# Reading a nanobody interface on holo-[acyl-carrier-protein] synthase

The target is holo-[acyl-carrier-protein] synthase from Clostridiales bacterium, an enzyme that attaches the phosphopantetheine arm to acyl carrier protein. The sequence shown may be one domain of it. The binder is a nanobody, and residue numbers simply count along each chain as shown.

Target sequence: MIKGVGLDLCEISRMEGKLTDERFLNRFFTSDEVSYIHSKGKCAAQTLAGLFAAKEALAKALGTGIAFDLKDVSVRHDEAGRPGYTLSGRVEQLAGGDRFHLSVSHDGGMAAAVCIREGQE

Starting nanobody: DVQLQESGGGSVQAGGSLTLSCTASGLELEFYNVGWYRQAPGKERELIATIDFIDRTSYKDSVQGRFIITRDNTGDNTKSTVTLQMNRLKPEDTAVYYCNTRDVGTGRNTWGQGTRVTVSS

Predicted complex (target, then binder):
């Protein structure tokens, strides 16, 4: 059953200055995520905004807001390029074995992410 | 530890303006959400304006369009100043105003001691 849904919108322009802010990046993103963001060239800012929105959407789907280290939520992409979550630490404990589905989109200067929390039943 | 210093309170005639400041020290800049609250005599403390760590803002309807929250990061990583510009003040804006910081990663809250605003008719 669906236990929660989270949606977040992030203006891409807010993230443009963050691409070179190593304190911000290292505080909130894993090294793999930072490498992925930088690999996107001209799309790096929208990629960063999408990953940030994905982490926020998960926090909303949990119902706790950000009560954990955002690095414990890692966004990875499969061979087809589909995004998904990898959870560790405190957020994995809060997740309780539930599944978290992710979709990310960009348009009109905005990145959007939706997270669906699905119970095991 | 976070240290908060509020300033700018005082007395003003209805229709006037005041600017409140909240200076936080001991913080990593941009990684705290800041909220302004107020408490009128005999009433519960209420949240009236927020600015998050990527500068997204929200306002309570009763102050929307009259109050403006802004954050100034001056390049000193140990200090952050958040300002609440209050315009077209009304007697019902009379209250003690508190700033609050919430650490994005831990959820830890820090409160200022409050600054009194009195608006006379």
């Amino acid at each position: 059953m669906i236990k929660g849904v989270g949606l977040d919108l992030c203006e891409i322009s807010r993230m443009e200055g963050k691409l070179t802010d190593e304190r911000f990046l290292n505080r909130f993103f894993t090294s793999d995520e930072v490498s992925y963001i930088h690999s996107k060239g001209k799309c790096a800012a929208q990629t960063l905004a999408g990953l940030f929105a994905a982490k926020e959407a998960l926090a909303k789907a949990l119902g706790t807001g950000i009560a954990f280290d955002l690095k414990d939520v890692s966004v990875r992409h499969d061979e087809a390029g589909r995004p998904g979550y990898t959870l560790s630490g405190r957020v994995e404990q809060l997740a309780g074995g539930d599944r978290f589905h992710l979709s990310v989109s960009h348009d009109g200067g905005m990145a959007a992410a939706v997270c669906i929390r699905e119970g095991q039943e | 530890d976070v240290q908060l210093q509020e300033s700018g309170g005082g007395s003003v005639q209805a229709g006037g303006s005041l600017t409140l400041s909240c200076t936080a020290s001991g913080l990593e800049l941009e990684f705290y959400n800041v909220g302004w609250y107020r408490q009128a005599p005999g009433k519960e403390r209420e949240l009236i304006a927020t600015i998050d760590f990527i500068d997204r803002t929200s306002y309570k309807d009763s102050v929307q369009g009259r109050f403006i929250i802004t954050r100034d990061n001056t390049g000193d990583n140990t200090k952050s100043t958040v300002t609440l510009q209050m315009n077209r003040l009304k007697p019902e804006d009379t209250a003690v105003y508190y700033c609050n910081t919430r650490d994005v990663g831990t959820g830890r809250n820090t409160w200022g001691q409050g600054t009194r605003v009195t608006v006379s008719s």

All structures here are computed models, and every change in binding is a prediction, not a laboratory measurement.

In the starting model, three binding loops share the work. In the first, Phe31 lies against the target's Arg23, Phe24, Arg27 and Phe28, while Glu30 sits near Asp21, which carries the same charge. In the second, Phe53 packs against target Phe24, Phe28 and Phe52. Ile54 also rests on Phe52, and both Ile54 and Asp55 make backbone hydrogen bonds to Arg14. Arg56 forms salt bridges with target Asp8 and Glu56, hydrogen-bonds to the backbone of Leu9 and packs against Arg14. In the third, Val104 touches Phe28 and Ile66, and Gly105 pairs backbone to backbone with Phe68.

## 1. Arginine at position 31

Problem: What happens when the mutation F31R puts a charged side chain in the first loop?

Solution: The modelled interface deteriorates, so the parent sequence stays as it was. Phe31 covered Arg23, Phe24, Arg27 and Phe28 of the target; Arg31 cannot be placed reliably. A likely reason is charge repulsion, since two of those four neighbors are also arginines.

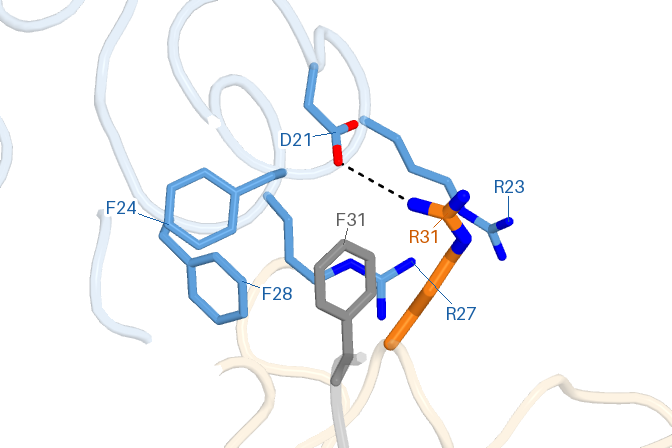
Close-up of F31R, with the old side chain in gray, the new one in orange, and target residues Asp21, Arg23, Phe24, Arg27 and Phe28 in blue. Here and below, any dashes link polar atoms that lie close in one sampled model; a bond that most other predictions lack is treated as absent in the text.

## 2. Three loops at once

Problem: How does the parent sequence respond to E30I in the first loop, D55E in the second and D103Y in the third, made together?

Solution: This trio is a poorer predicted binder and is not kept. Glu30 was near like-charged Asp21, Asp55 held Arg14 through its backbone, and Asp103 only grazed Arg27. None of the three replacements has a dependable modelled position, and the trial cannot say which mutation does the harm.

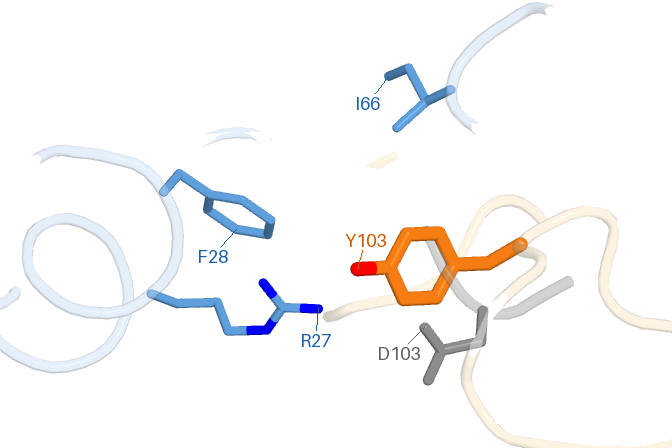
Close-up of D103Y, the variant laid onto the earlier design's pose, with target residues Arg27, Phe28 and Ile66.

## 3. Leucine at position 28

Problem: Glu28 lies at the start of the first loop. What does E28L do there?

Solution: It is predicted to diminish binding, and the parent sequence is unchanged. Glu28 made only a light contact with target Arg23, and the model does not settle on a position for Leu28. Losing a negative charge beside a positive residue may explain the drop.

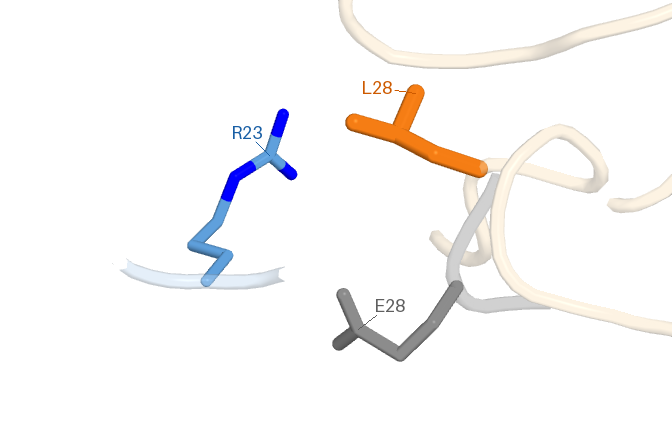
Close-up of E28L, with target residue Arg23.

## 4. Aspartate at position 28

Problem: What if position 28 keeps its negative charge but gets a shorter side chain, through E28D?

Solution: Predicted binding is about the same, so the parent sequence remains. Where Glu28 lightly touched target Arg23, Asp28 forms a salt bridge with it. The added pairing brings no predicted gain, and the contacts do not show why.

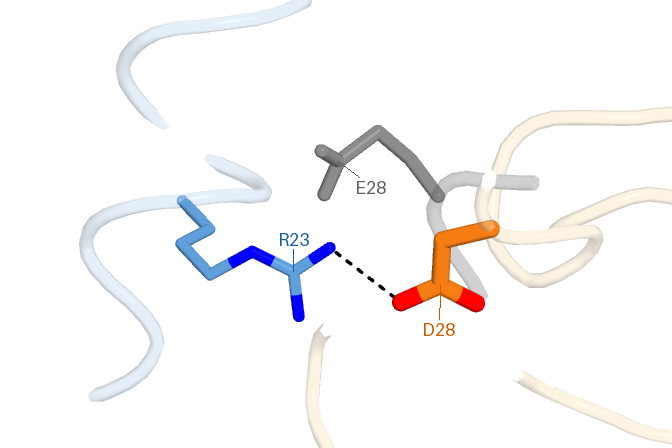
Close-up of E28D, with target residue Arg23.

## 5. Tyrosine, proline and lysine

Problem: F31Y adds a hydroxyl in the first loop, while I54P and R56K alter the second. What is their joint effect?

Solution: Together they are predicted to destabilize the complex, and none is carried forward. Phe31 had its four-residue contact, Ile54 its backbone bond to Arg14 and its packing on Phe52, and Arg56 its bonds to Asp8, Leu9 and Glu56. The replacements have no reliable placement. Lysine keeps the positive charge of arginine, but this trial does not test it alone.

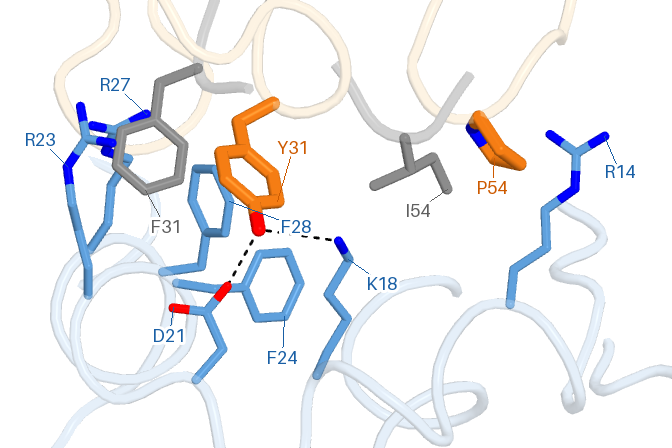
Close-up of F31Y and I54P, with target residues Arg14, Lys18, Asp21, Arg23, Phe24, Arg27 and Phe28.

## 6. Tryptophan, isoleucine and arginine

Problem: What follows from I54W and R56I in the second loop combined with V104R in the third?

Solution: The modelled interface deteriorates, and the parent sequence stands. At stake were Ile54's contacts with Arg14 and Phe52, Arg56's salt bridges with Asp8 and Glu56, and Val104's packing on Phe28 and Ile66. No new side chain is confidently positioned. Isoleucine cannot form a salt bridge, which may contribute, but the three effects are not separated here.

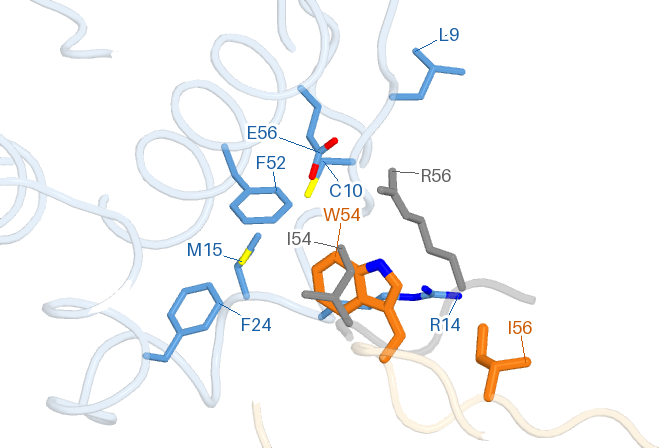
Close-up of I54W and R56I, with target residues Leu9, Cys10, Arg14, Met15, Phe24, Phe52 and Glu56.

## 7. Tryptophan alone at position 54

Problem: What does I54W do without the other two mutations?

Solution: On its own it still gives a poorer predicted binder, so Ile54 stays. The original residue bonds to target Arg14 through its backbone and packs on Phe52, whereas Trp54 has no trustworthy pose. The much larger ring system may simply not fit the space that isoleucine fills.

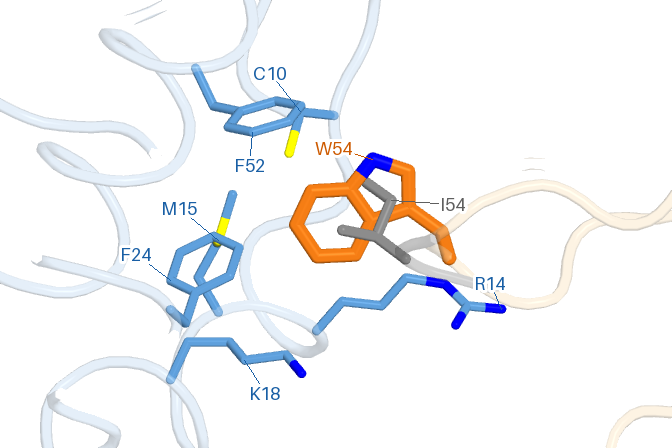
Close-up of I54W, with target residues Cys10, Arg14, Met15, Lys18, Phe24 and Phe52.

## 8. Glutamine, leucine and glutamate

Problem: E30Q removes a charge and F31L removes an aromatic ring in the first loop, while D103E lengthens an acid in the third. How does the set fare?

Solution: The set is predicted to boost binding, and all three mutations enter the parent sequence. Gln30 has no lasting contact, but the like charge near Asp21 is gone, which may help. Leu31 keeps only Phe24, and Glu103 grazes Arg27 much as Asp103 did.

Elsewhere, Glu28 now packs on Arg23, Phe53 reaches Leu70, and Asp55 gains a salt bridge with Lys18. Against that, Ile54 loses its backbone bond to Arg14, Arg56 its bond to Leu9, and Val104 its contact with Ile66. The gain belongs to the set, not to any one member.

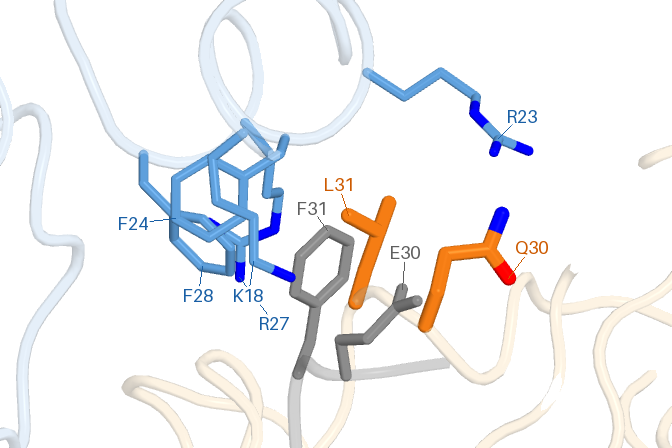
Close-up of F31L and E30Q, with target residues Lys18, Arg23, Phe24, Arg27 and Phe28.

## 9. Asparagine, phenylalanine and tyrosine

Problem: What happens when D55N and R56F change the second loop and G105Y adds a side chain in the third?

Solution: The combination is predicted to destabilize the complex severely, and the parent sequence is kept. Asp55 had a salt bridge with Lys18, Arg56 had one with Glu56, and Gly105 had its backbone pairing with Phe68. The new residues cannot be placed with confidence. Both D55N and R56F remove a charge that had a partner, a plausible part of the loss, though the shares remain unknown.

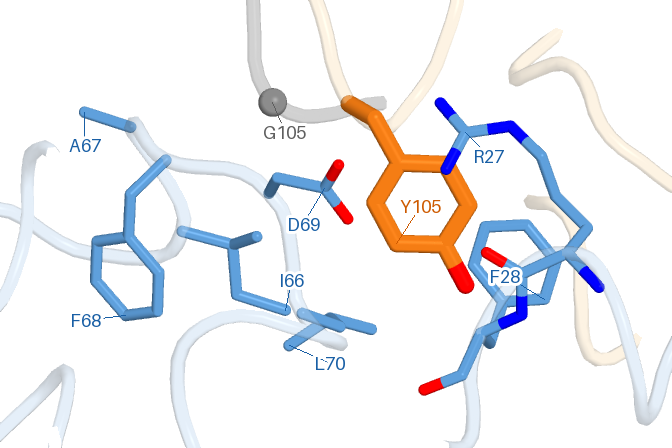
Close-up of G105Y, the variant laid onto the earlier design's pose, with target residues Arg27, Phe28, Ile66, Ala67, Phe68, Asp69 and Leu70.

## 10. Lysine at position 58

Problem: Ser58 sits late in the second loop. What does S58K change?

Solution: The modelled interface improves, and Lys58 joins the parent sequence. Neither Ser58 nor Lys58 holds a steady contact with the target, so the modelled contacts leave the gain unexplained.

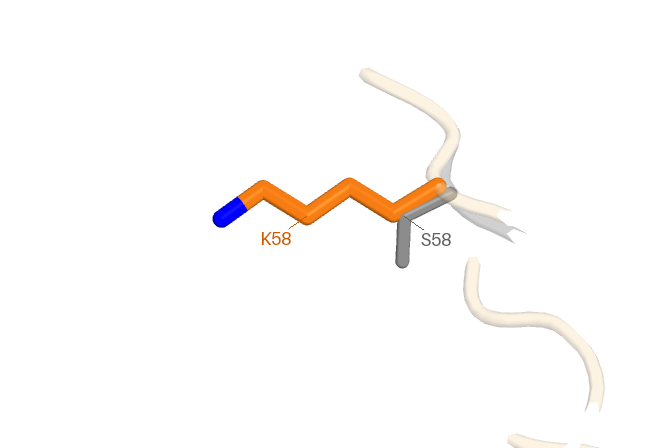
Close-up of S58K, with no target residue close enough to be drawn.

## 11. Glutamine at position 56

Problem: What does R56Q, a single mutation in the second loop, reveal about the charge at this position?

Solution: It makes a far poorer predicted binder, and Arg56 is retained. The arginine packed on target Arg14 and formed a salt bridge with Glu56; Gln56 has no reliable pose. Glutamine is polar but neutral, so it cannot replace that salt bridge, the likeliest reason for the fall.

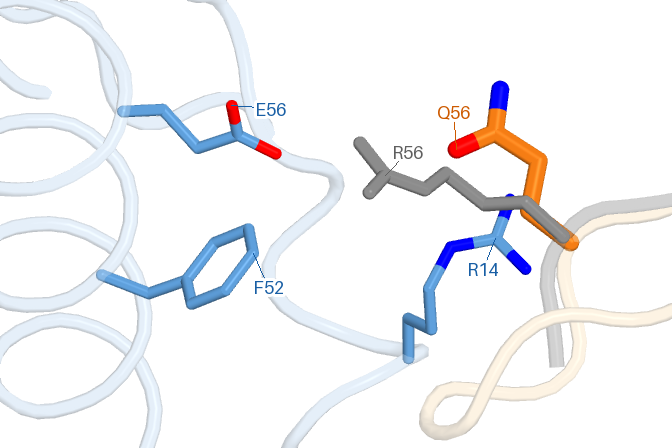
Close-up of R56Q, the variant laid onto the earlier design's pose, with target residues Arg14, Phe52 and Glu56.

## 12. Aspartate at position 28, revisited

Problem: The parent sequence has changed since E28D was first tried. What does the same mutation do now?

Solution: This time it is predicted to diminish binding, and Glu28 remains. Glu28 packed against target Arg23, while Asp28 forms a salt bridge with it. Asp's shorter side chain may offer less surface for packing, but the contacts alone do not settle the matter.

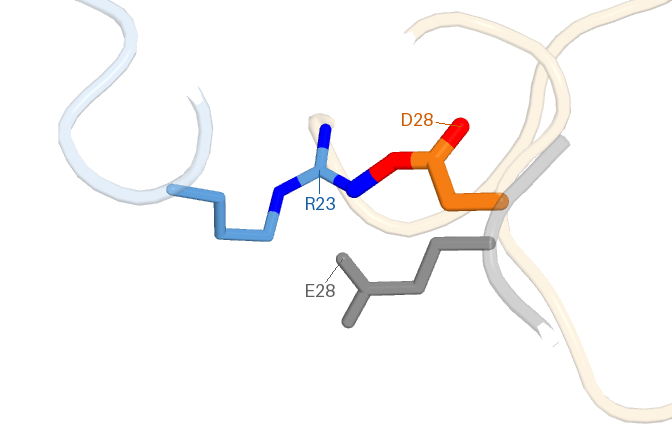
Close-up of E28D in the later parent sequence, with target residue Arg23.

## 13. Glutamate at position 102

Problem: R102E reverses a charge in the third loop. What is the effect?

Solution: It is a better predicted binder, and Glu102 is carried forward. Neither the old nor the new residue keeps a steady contact with the target, and the one listed change elsewhere is a loss, as Leu31 no longer packs on Arg23. The contacts therefore give no reason for the improvement.

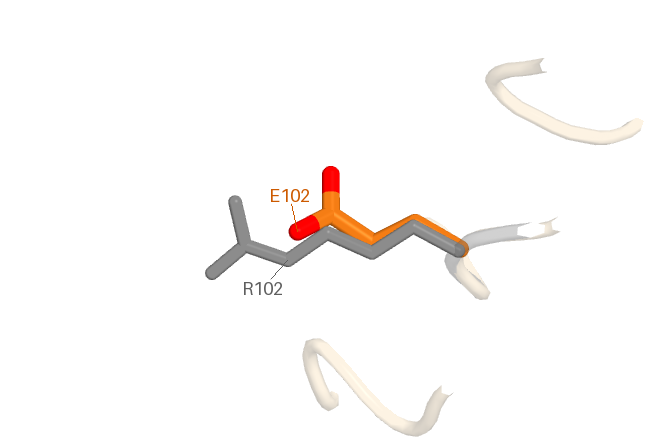
Close-up of R102E, with no target residue close enough to be drawn.

## 14. Isoleucine, arginine and tryptophan

Problem: How do L31I in the first loop and E103R with V104W in the third behave together?

Solution: The modelled interface deteriorates sharply, and the parent sequence stays in place. Leu31 packed on Phe24, Glu103 grazed Arg27, and Val104 packed on Phe28 with a backbone hydrogen bond to Arg27. The replacements lack a dependable pose. E103R puts a positive charge near Arg27, which may hurt, but the blame cannot be divided.

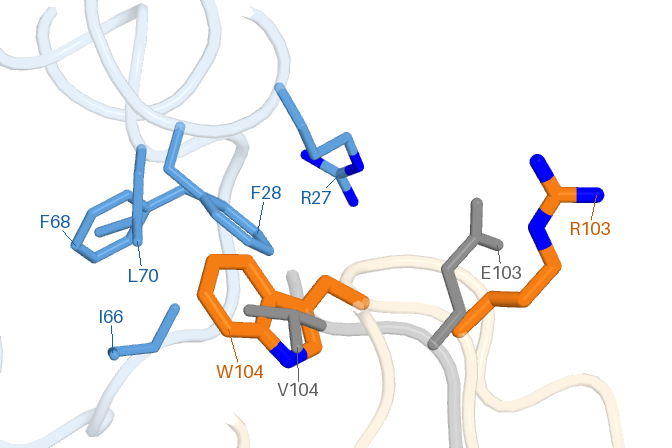
Close-up of V104W and E103R, the variant laid onto the earlier design's pose, with target residues Arg27, Phe28, Ile66, Phe68 and Leu70.

## 15. Leucine at position 53

Problem: Phe53 lies in the second loop. What if F53L replaces its ring with a smaller hydrophobic side chain?

Solution: The mutation is predicted to weaken binding greatly, so Phe53 is kept. Phe53 packed on Phe24, Phe28, Phe52, Ile66 and Leu70; Leu53 retains only Phe28 and Phe52, plus a new backbone hydrogen bond to Lys18.

Arg56 exchanges its salt bridge with Glu56 for one with Asp8 and bonds to the backbone of Leu9, while Glu102 touches Ile66. Asp55 loses Lys18. The smaller hydrophobic contact probably outweighs these gains.

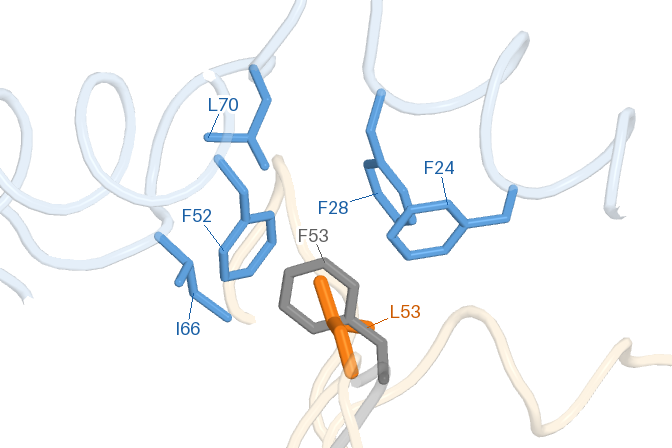
Close-up of F53L, with target residues Phe24, Phe28, Phe52, Ile66 and Leu70.

## 16. Two tryptophans and a tyrosine

Problem: What do Q30W and L31W in the first loop do alongside F53Y in the second?

Solution: Together they are predicted to destabilize the complex strongly, and the parent sequence is untouched. Yet contacts are added: Trp30 packs on Arg23, Phe24 and Arg27, and Trp31 on Arg27 and Phe28. Tyr53 gains a hydrogen bond to Glu56 but drops Phe24 and Leu70. Arg56 also gains Asp8, and Gly105 pairs with the backbone of Ile66. More contacts do not mean better predicted binding here, and the model does not show why.

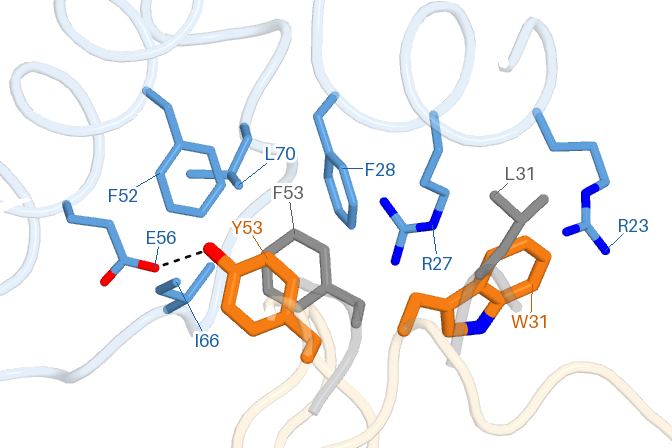
Close-up of F53Y and L31W, with target residues Arg23, Arg27, Phe28, Phe52, Glu56, Ile66 and Leu70.

## 17. Arginine at position 31, revisited

Problem: Position 31 now holds leucine. What does L31R do?

Solution: It is a far poorer predicted binder, and Leu31 stays. Leu31 packed on target Phe24, while Arg31 has no credible placement. As with F31R, an added positive charge near Arg23 and Arg27 is a likely cause.

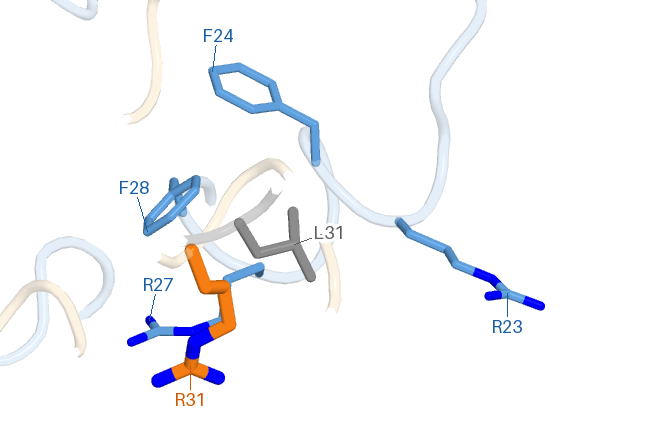
Close-up of L31R, the variant laid onto the earlier design's pose, with target residues Arg23, Phe24, Arg27 and Phe28.

## 18. Valine, aspartate and leucine

Problem: What is the joint result of F53V in the second loop with E103D and G105L in the third?

Solution: The modelled interface deteriorates heavily, and the parent sequence is retained. Val53 loses Ile66 and Leu70, though it gains a backbone bond to Lys18. Asp103 forms a salt bridge with Arg27, and Leu105 packs on Arg27, Phe28 and Leu70 but gives up the backbone pairing with Phe68.

Leu31 gains Arg23 and Arg27, and Arg56 trades Glu56 for Asp8. Asp55 loses Lys18, and Val104 its backbone bond to Arg27. Valine's smaller surface may matter, but the three mutations are not separated.

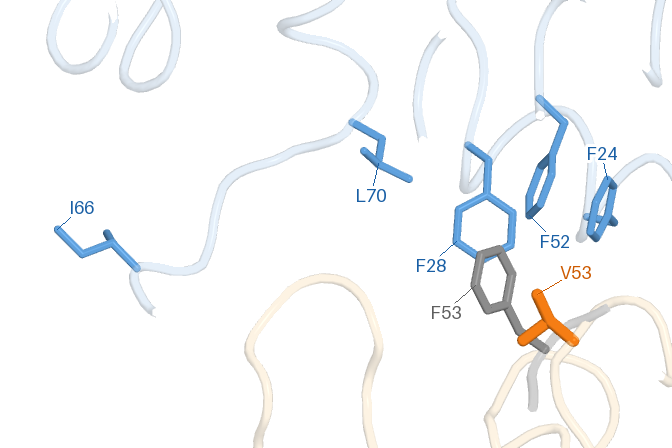
Close-up of F53V, with target residues Phe24, Phe28, Phe52, Ile66 and Leu70.

## The resulting design

The best predicted design carries E30Q, F31L, S58K, R102E and D103E, and is a far better predicted binder than the starting nanobody.

Final sequence: DVQLQESGGGSVQAGGSLTLSCTASGLELQLYNVGWYRQAPGKERELIATIDFIDRTKYKDSVQGRFIITRDNTGDNTKSTVTLQMNRLKPEDTAVYYCNTEEVGTGRNTWGQGTRVTVSS

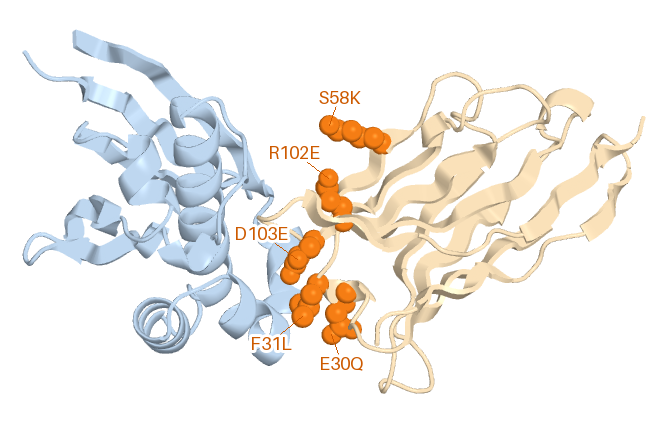
The whole final complex, with the target in pale blue, the binder in pale orange, and the side chains that differ from the start as orange spheres.

## What this target wants from a binder

The predictions favor a large aromatic residue at position 53, facing the target's Phe24, Phe28, Phe52, Ile66 and Leu70. Leucine alone is much poorer there; tyrosine and valine also fail, but only in company.

At position 56 they favor arginine, which pairs with Glu56 and packs on Arg14. Neutral glutamine alone costs a great deal. Position 54 suits isoleucine, and tryptophan alone is worse.

Position 31 should avoid arginine, which loses from both parent sequences. Leucine appears in the best design, but its benefit was never isolated. Position 28 favors glutamate beside Arg23: leucine is worse, and aspartate is equal at best.

Asp55, Val104 and Gly105 hold useful modelled contacts, and every set that changes them loses, though none was tested alone. Removing the negative charge at position 30, near Asp21, looks sensible but is likewise unproven by itself. Lys58 and Glu102 are favored without a visible contact to explain them, a reminder that a contact list is only part of the prediction.